Design review of a nanobody against a bacterial NTF2 fold immunity protein

The nanobody covers a patch of helices and an adjoining loop on its target, a bacterial NTF2 fold immunity protein domain-containing protein. Exposed phenylalanines and aliphatic side chains lie there among charged residues. All structures and outcomes here are computed, and none has been confirmed by experiment.

Target sequence: MSVENAKLVLENFINQMKDWEKKWGNILEKNPDLIFNEEGMESRLNELVMIQNEYLSDKALSLKQDRRITLTFGIPPEYEQVISKENIINERKIEFYTKNNEGKESRFYTLIYENNNWKIDIMKIDSLDWKSSRQVF

Starting nanobody: QVQLQESGGGLVQAGGSLRLSCAASGTSISNLIMGWYRQAPGKERELVAGIDDRGYAFYADSVKSRFTISRDNAKNTVYLQMNSLKPEDTAVYYCAAVDLLVPPKLYWGQGTQVTVSS

Predicted complex (target, then binder):
Amino acid sequence: MSVENAKLVLENFINQMKDWEKKWGNILEKNPDLIFNEEGMESRLNELVMIQNEYLSDKALSLKQDRRITLTFGIPPEYEQVISKENIINERKIEFYTKNNEGKESRFYTLIYENNNWKIDIMKIDSLDWKSSRQVF
Amino acid sequence: QVQLQESGGGLVQAGGSLRLSCAASGTSISNLIMGWYRQAPGKERELVAGIDDRGYAFYADSVKSRFTISRDNAKNTVYLQMNSLKPEDTAVYYCAAVDLLVPPKLYWGQGTQVTVSS
Repeated sequence: MSVENAKLVLENFINQMKDWEKKWGNILEKNPDLIFNEEGMESRLNELVMIQNEYLSDKALSLKQDRRITLTFGIPPEYEQVISKENIINERKIEFYTKNNEGKESRFYTLIYENNNWKIDIMKIDSLDWKSSRQVF
Repeated sequence: QVQLQESGGGLVQAGGSLRLSCAASGTSISNLIMGWYRQAPGKERELVAGIDDRGYAFYADSVKSRFTISRDNAKNTVYLQMNSLKPEDTAVYYCAAVDLLVPPKLYWGQGTQVTVSS
């Protein structure tokens, strides 16, 4: 499957995550009591899980890492980023870097071709200009 | 099981300062959104401050600029620094935590009394 298809999948994920962050950041900023309201936070979590189920690989979905379910309020949004660099590993695996609004490449994604679709398998966050990184999923 | 224990309350003169602590056990606070509520006699419990896992904080308008919430994950503790205290800040202060499990789980401390005299 084409690099253009993998890039589109990642762009769609990033945009949905950004929109989710902006929606809930605005809601929580206006009514922060929702943070400590199980019903309010359940809706936020359910929407996140729906995005993750659509875009993440089976391996990424099976991980029980604390950071797969973000706890941040989304203020400012972390997913306000654009793809800056791509690296084709093979026909079933592509790597992408994304940069933030300040022009820094701050995130790294691995996409794999799985179950007839491109899926996001790994996301890492930059530390020390990629001398180290933290895997989120 | 998660437990939250507040400390640092007491009697203080108006204009004074106190620092409340909330020690957590049974889980790491690095996995929690943390906050402080307060309840004055005859009033509903109200949000004072909250802090996410990265340290982004928010405050009720009535305490903004006077109170500071912070977290120390190494000590598994959240703090509320309360400066320029007013008699209307008199209340029982409760530590709160949200674990974003499915379904989300809410935890409360037992409370600590803060009394501000004029």

Numbering is sequential along each chain and follows no antibody scheme. At the start, the binder's framework and its third binding loop, CDR3, surround target Phe36, while CDR1 and CDR2 meet the target loop around Phe73.

In round 1, Leu32Met + Asp52Thr + Arg54Lys is predicted to favor complex formation relative to the starting design. In CDR2, Thr52 gives up the aspartate's hydrogen bonds to target Thr72 and Phe73. Lys54 keeps the salt bridge to target Glu78 and also lies against Thr72, Phe73 and Gly74, while Met32 in CDR1 finds no stable partner. The binder shifts on the target, and no substitution can be credited alone. All three carry forward.

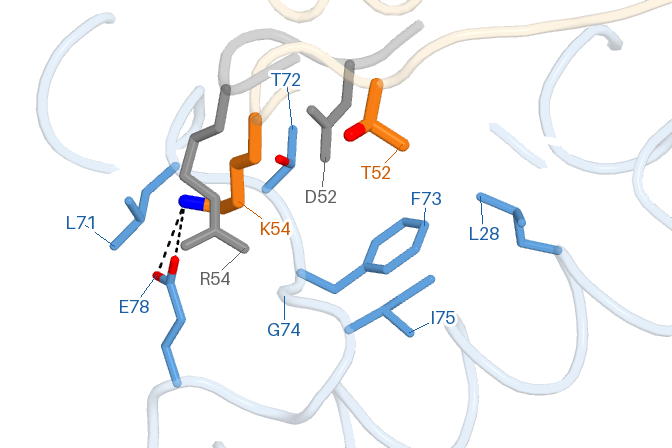
Arg54Lys and Asp52Thr beside target Thr72, Phe73 and Glu78, with old side chains gray, new ones orange and target residues blue. The close-ups each come from a single predicted structure, whose polar contacts are dashed; some don't hold up in repeat predictions, and the text doesn't count them.

Round 2 tries Leu101Gly, which, per the model, probably enhances recognition of the target. The CDR3 leucine has no consistent contact, and glycine only grazes target Leu45 and Thr70. Nearby, binder Leu100 gains contact with target Met41, and the backbone of binder Leu106 bonds to target Glu38. Glycine's flexibility may let its neighbors settle better. It joins the running best.

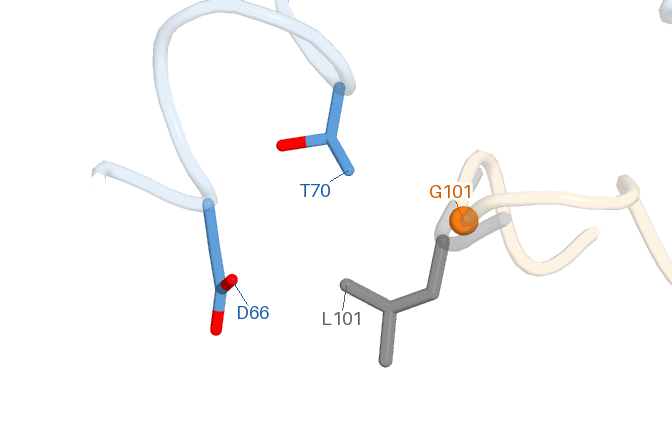
Leu101Gly near target Asp66 and Thr70.

Round 3 brings Asn31Asp + Phe58Val + Leu106His, and predicted binding goes down sharply. In CDR2, valine loses the phenylalanine's contacts with target Pro32 and Phe36. His106 in CDR3 still reaches target Phe36 but trades the backbone bond to Glu38 for a bond to Asn37, and Asp31 in CDR1 hardly engages. Lost aromatic packing is a plausible cause, though it is not isolated.

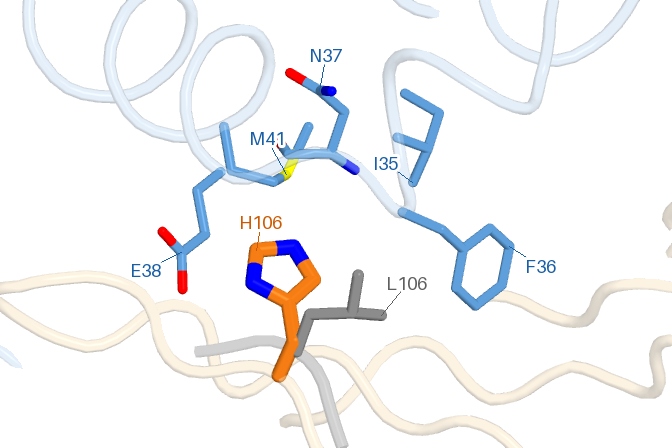
Leu106His with target Phe36, Asn37, Glu38 and Met41.

If the binder undergoes Met34Ile + Gly35Arg + Tyr56Gln, as in round 4, its complex is expected to form far less readily. Beforehand, CDR1 residues 34 and 35 sit at the edge of target Phe36, and Tyr56 in CDR2 contacts target Leu28, Ile75 and Glu29. The variant cannot be placed reliably, so its contacts are unknown. Arginine may be too large for the glycine's space.

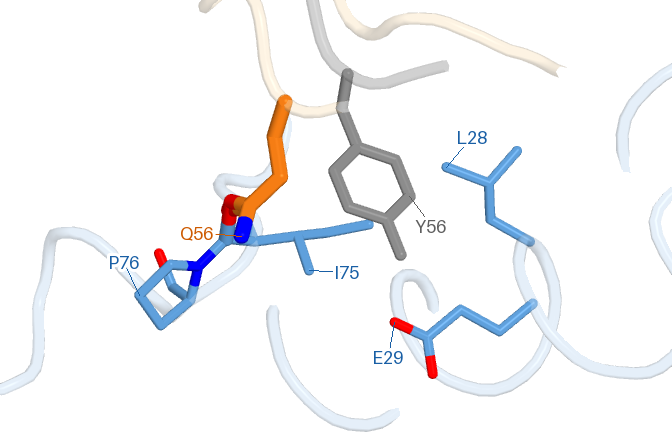
Tyr56Gln with target Leu28, Glu29 and Ile75.

In round 5, Asn31Tyr + Val102Pro renders the binder more potent in predicted binding. Asn31 has no lasting contact, whereas tyrosine rests against target Arg68 and Ile69. Pro102 in CDR3 surrenders the valine's packing with target Leu45 and Ile69. Binder Ile33 also gains target Phe73, and binder Val98 gains target Ile35. The ring's reach and a stiffer loop could both contribute, and both substitutions are kept.

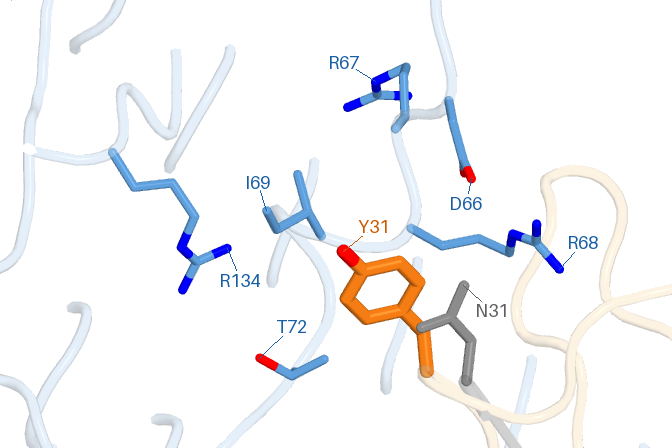
Asn31Tyr beside target Arg67, Arg68 and Ile69.

Relative to the running best, Tyr31His + Leu106Arg in round 6 seems to disfavor the modelled complex. Histidine loses the tyrosine's hold on target Arg68 and Ile69. Arg106 stays against target Met41 but replaces packing on Phe36 with a hydrogen bond to its backbone. Either loss of nonpolar contact could be responsible.

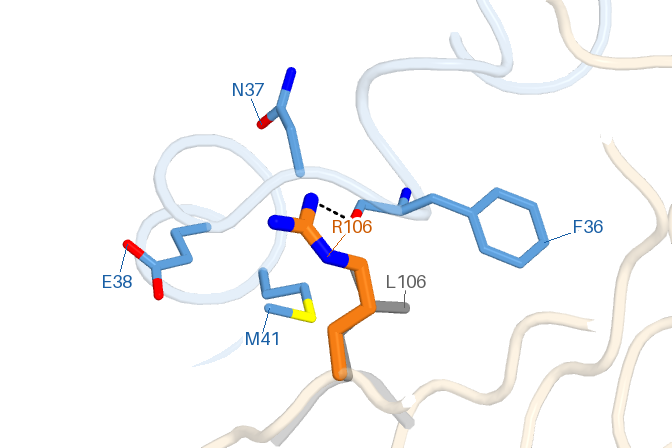
Leu106Arg near target Phe36 and Met41.

Round 7 tests Tyr31Gln alone, which, per the model, probably impairs recognition. Glutamine leaves target Arg68 and Ile69 and merely brushes Thr70, and new CDR3 contacts do not compensate. This isolates the tyrosine's value and suggests that a broad ring suits these side chains better than a flexible amide.

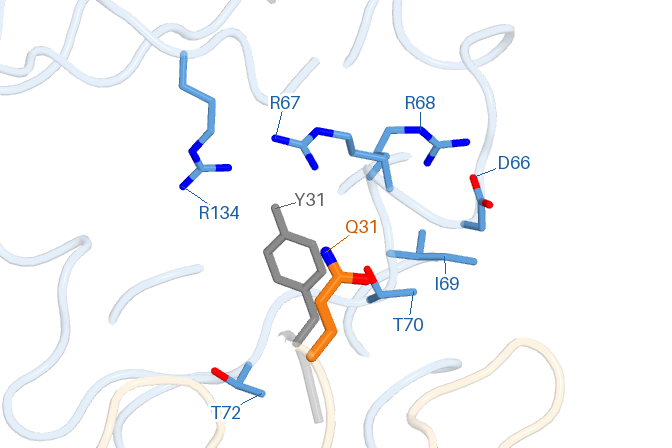
Tyr31Gln with target Arg68, Ile69 and Thr70.

Round 8 brings Gly35Asp + Asp53Arg + Gly101Asn, and predicted binding falls steeply. In the running best, Asp53 in CDR2 lies against target Thr72, and both glycines only skim the target. No dependable arrangement emerges for the variant. Crowding or burying a charge near target Phe36 is one possibility, but the contacts cannot settle it.

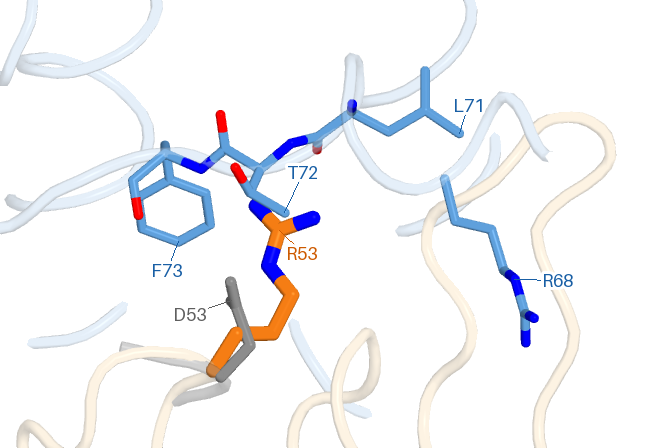
Asp53Arg, laid onto the earlier design's pose, near target Arg68, Thr72 and Phe73.

With Ala96Ser in round 9, the complex is expected to form about as readily. Both side chains, at the base of CDR3, touch target Phe36. Serine is apparently small enough to fit, but its hydroxyl gains no bond to the target. Alanine stays.

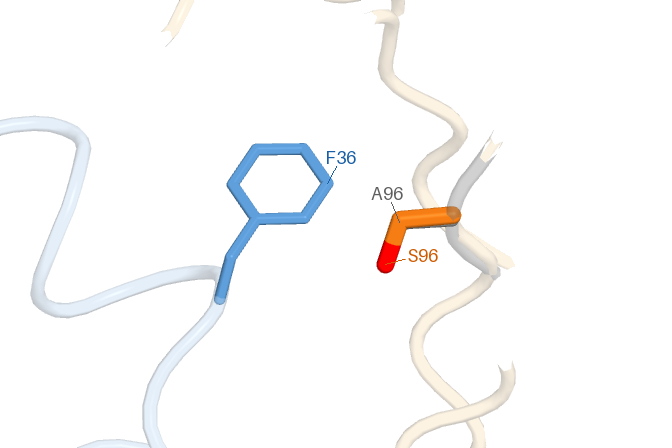
Ala96Ser beside target Phe36.

In round 10, Gly50Gln makes the binder much less potent in predicted binding. This CDR2 glycine has no regular contact, while glutamine reaches target Phe36. The binder moves, its Tyr31 leaving target Arg68 and Ile69 and its Ile33 leaving target Phe73. The added bulk seems to lever other parts of the interface apart.

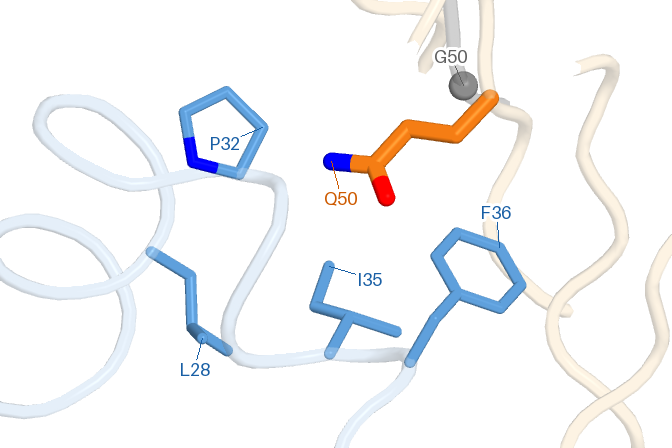
Gly50Gln with target Pro32, Ile35 and Phe36.

Round 11, Met34Thr + Leu106Glu, is predicted to disfavor complex formation relative to the running best. Binder position 34 remains marginal to the interface. Glu106 gains backbone hydrogen bonding with target Glu38, but puts like charges together and drops the leucine's packing with target Phe36 and Met41. Repulsion and lost hydrophobic cover probably outweigh the new bonds.

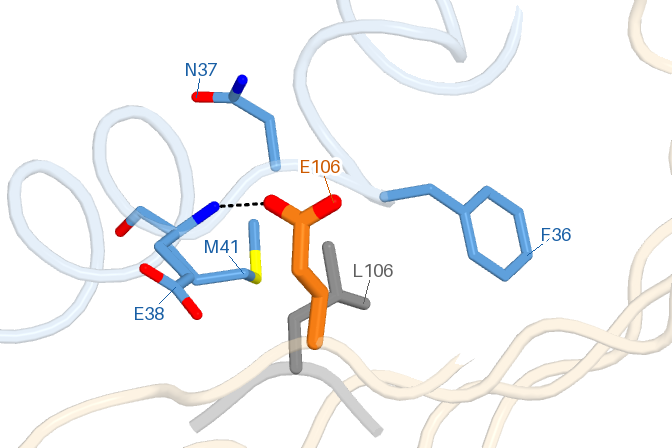
Leu106Glu near target Phe36, Glu38 and Met41.

Round 12 tries Met32Ala + Leu100Ser, which, per the model, probably leaves recognition intact. Binder Met32 has little contact to lose. Leu100 in CDR3 spans target Met41, Arg44, Leu45 and Leu71, whereas serine keeps Leu71 and hydrogen bonds to Arg44. The polar bond may offset the lost packing. Neither substitution is adopted.

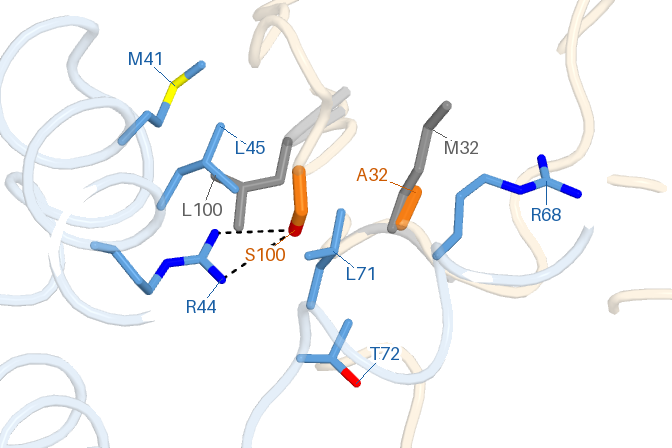
Leu100Ser and Met32Ala with target Arg44, Arg68 and Leu71.

Round 13 brings Ile33Lys + Phe58Leu + Leu106Pro, and computed binding drops greatly. The original residues, one in each CDR, all contact target Phe36, and the variant has no trustworthy placement. Lysine puts a charge into a nonpolar patch, leucine removes a ring and proline constrains the backbone, so any of them might be at fault.

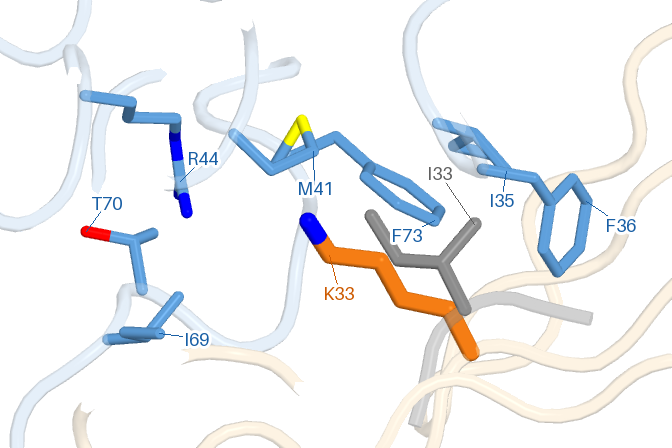
Ile33Lys among target Ile35, Phe36 and Phe73.

If the binder takes Tyr56Phe, in round 14, its complex is predicted to form as readily as before. The ring still lies against target Leu28 and Ile75, while the hydrogen bond to Glu29 disappears. That bond evidently adds little, perhaps because water competes for it. Tyrosine is retained.

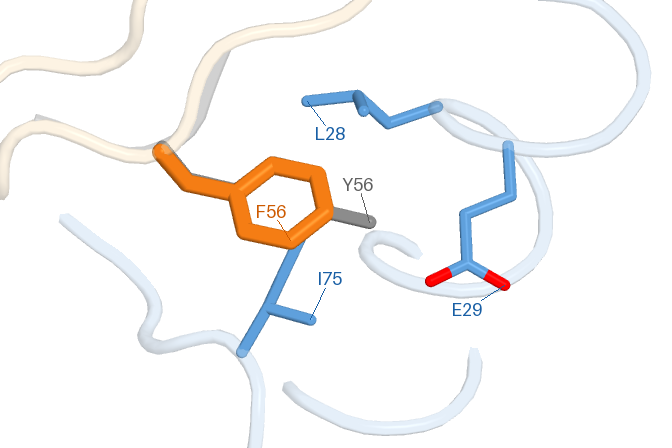
Tyr56Phe with target Leu28, Glu29 and Ile75.

In round 15, Ile33Tyr + Asp53Gln renders the binder less potent in modelled binding. Tyr33 keeps target Ile35 and Phe73 but loses Phe36. Gln53 gains a hydrogen bond to target Thr72 as binder Lys54 loses its own. The larger ring may fit poorly, though the pairing leaves the cause open.

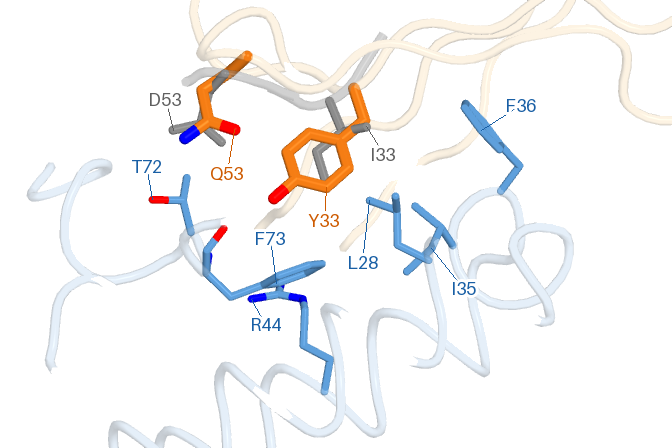
Ile33Tyr and Asp53Gln near target Ile35, Phe36, Thr72 and Phe73.

Relative to the running best, Gly35Met in round 16 seems to disfavor the predicted complex strongly. Methionine presses on target Phe36, which glycine scarcely reaches, and the binder is displaced. Its Tyr31 loses target Arg68 and Ile69, and its Ile33 loses target Ile35. A nonpolar residue fares badly here, as did the variants carrying arginine and aspartate, which points to lack of room.

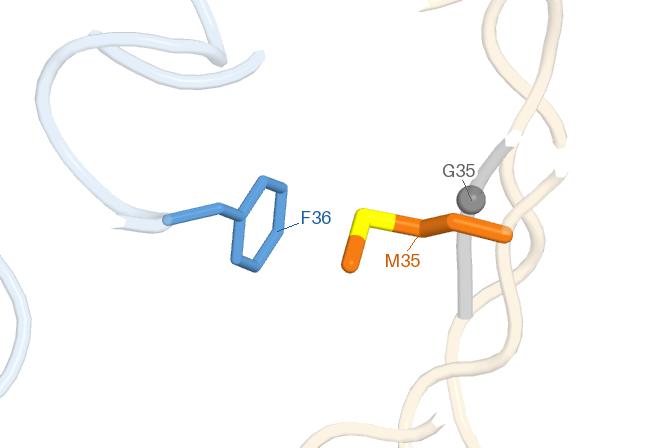
Gly35Met beside target Phe36.

Round 17 tests Leu100Phe, which, per the model, probably impairs recognition. The ring keeps target Met41 and Arg44 but exchanges Leu45 and Leu71 for Thr72, and binder Tyr31 again comes away from target Arg68 and Ile69. Since the serine variant is tolerated, the likely problem is the ring's rigid bulk.

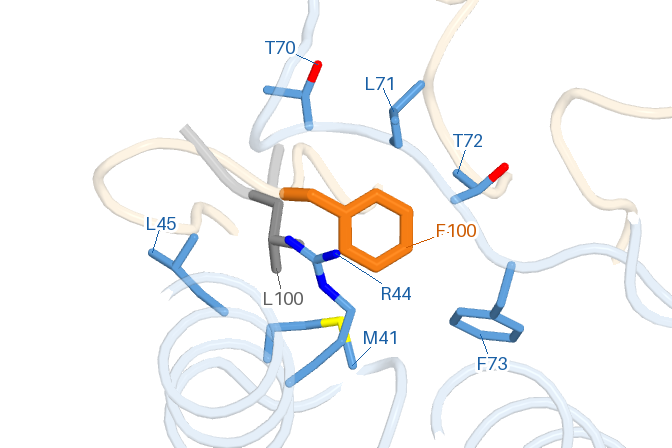
Leu100Phe among target Met41, Arg44, Leu45, Leu71 and Thr72.

The best design overall is that of round 5, carrying Asn31Tyr + Leu32Met + Asp52Thr + Arg54Lys + Leu101Gly + Val102Pro. It is predicted to bind far better than the start, with a confidently modelled interface.

Final nanobody: QVQLQESGGGLVQAGGSLRLSCAASGTSISYMIMGWYRQAPGKERELVAGITDKGYAFYADSVKSRFTISRDNAKNTVYLQMNSLKPEDTAVYYCAAVDLGPPPKLYWGQGTQVTVSS

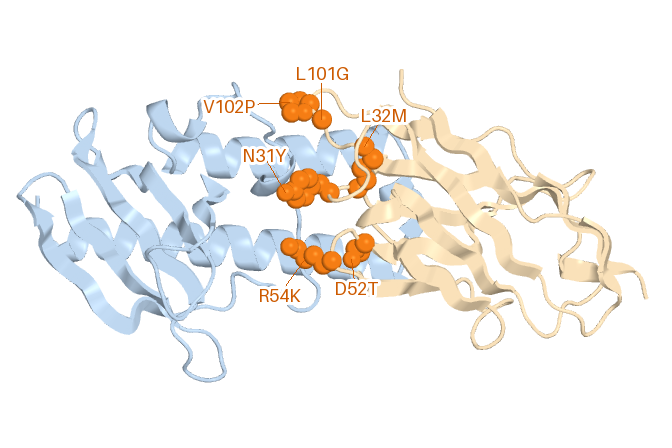
The whole final complex, with the target pale blue, the binder pale orange and side chains that differ from the start as orange spheres.

The predictions favor a binder that encloses target Phe36 with nonpolar and aromatic side chains, here Ile33, Tyr37, Leu47, Phe58, Ala96, Val98 and Leu106, while glycines at 35 and 50 leave it room. Around that center, they favor binder Tyr31 against target Arg68 and Ile69, and glycine at binder position 101. The preferred design also lays its Lys54 along the target loop to Glu78, and an aromatic ring at 56 against target Leu28 and Ile75.

On the binder, serine at 96 and phenylalanine at 56 appear tolerated, as does serine at 100 alongside alanine at 32. The predictions argue against bulk at 35 or 50, glutamine at 31 and phenylalanine at 100. From combined substitutions only, they also argue against replacing Ile33, removing the ring at 58 or putting polar residues at 106. Additional contact with target Phe36 is not favored when it costs the contacts around it.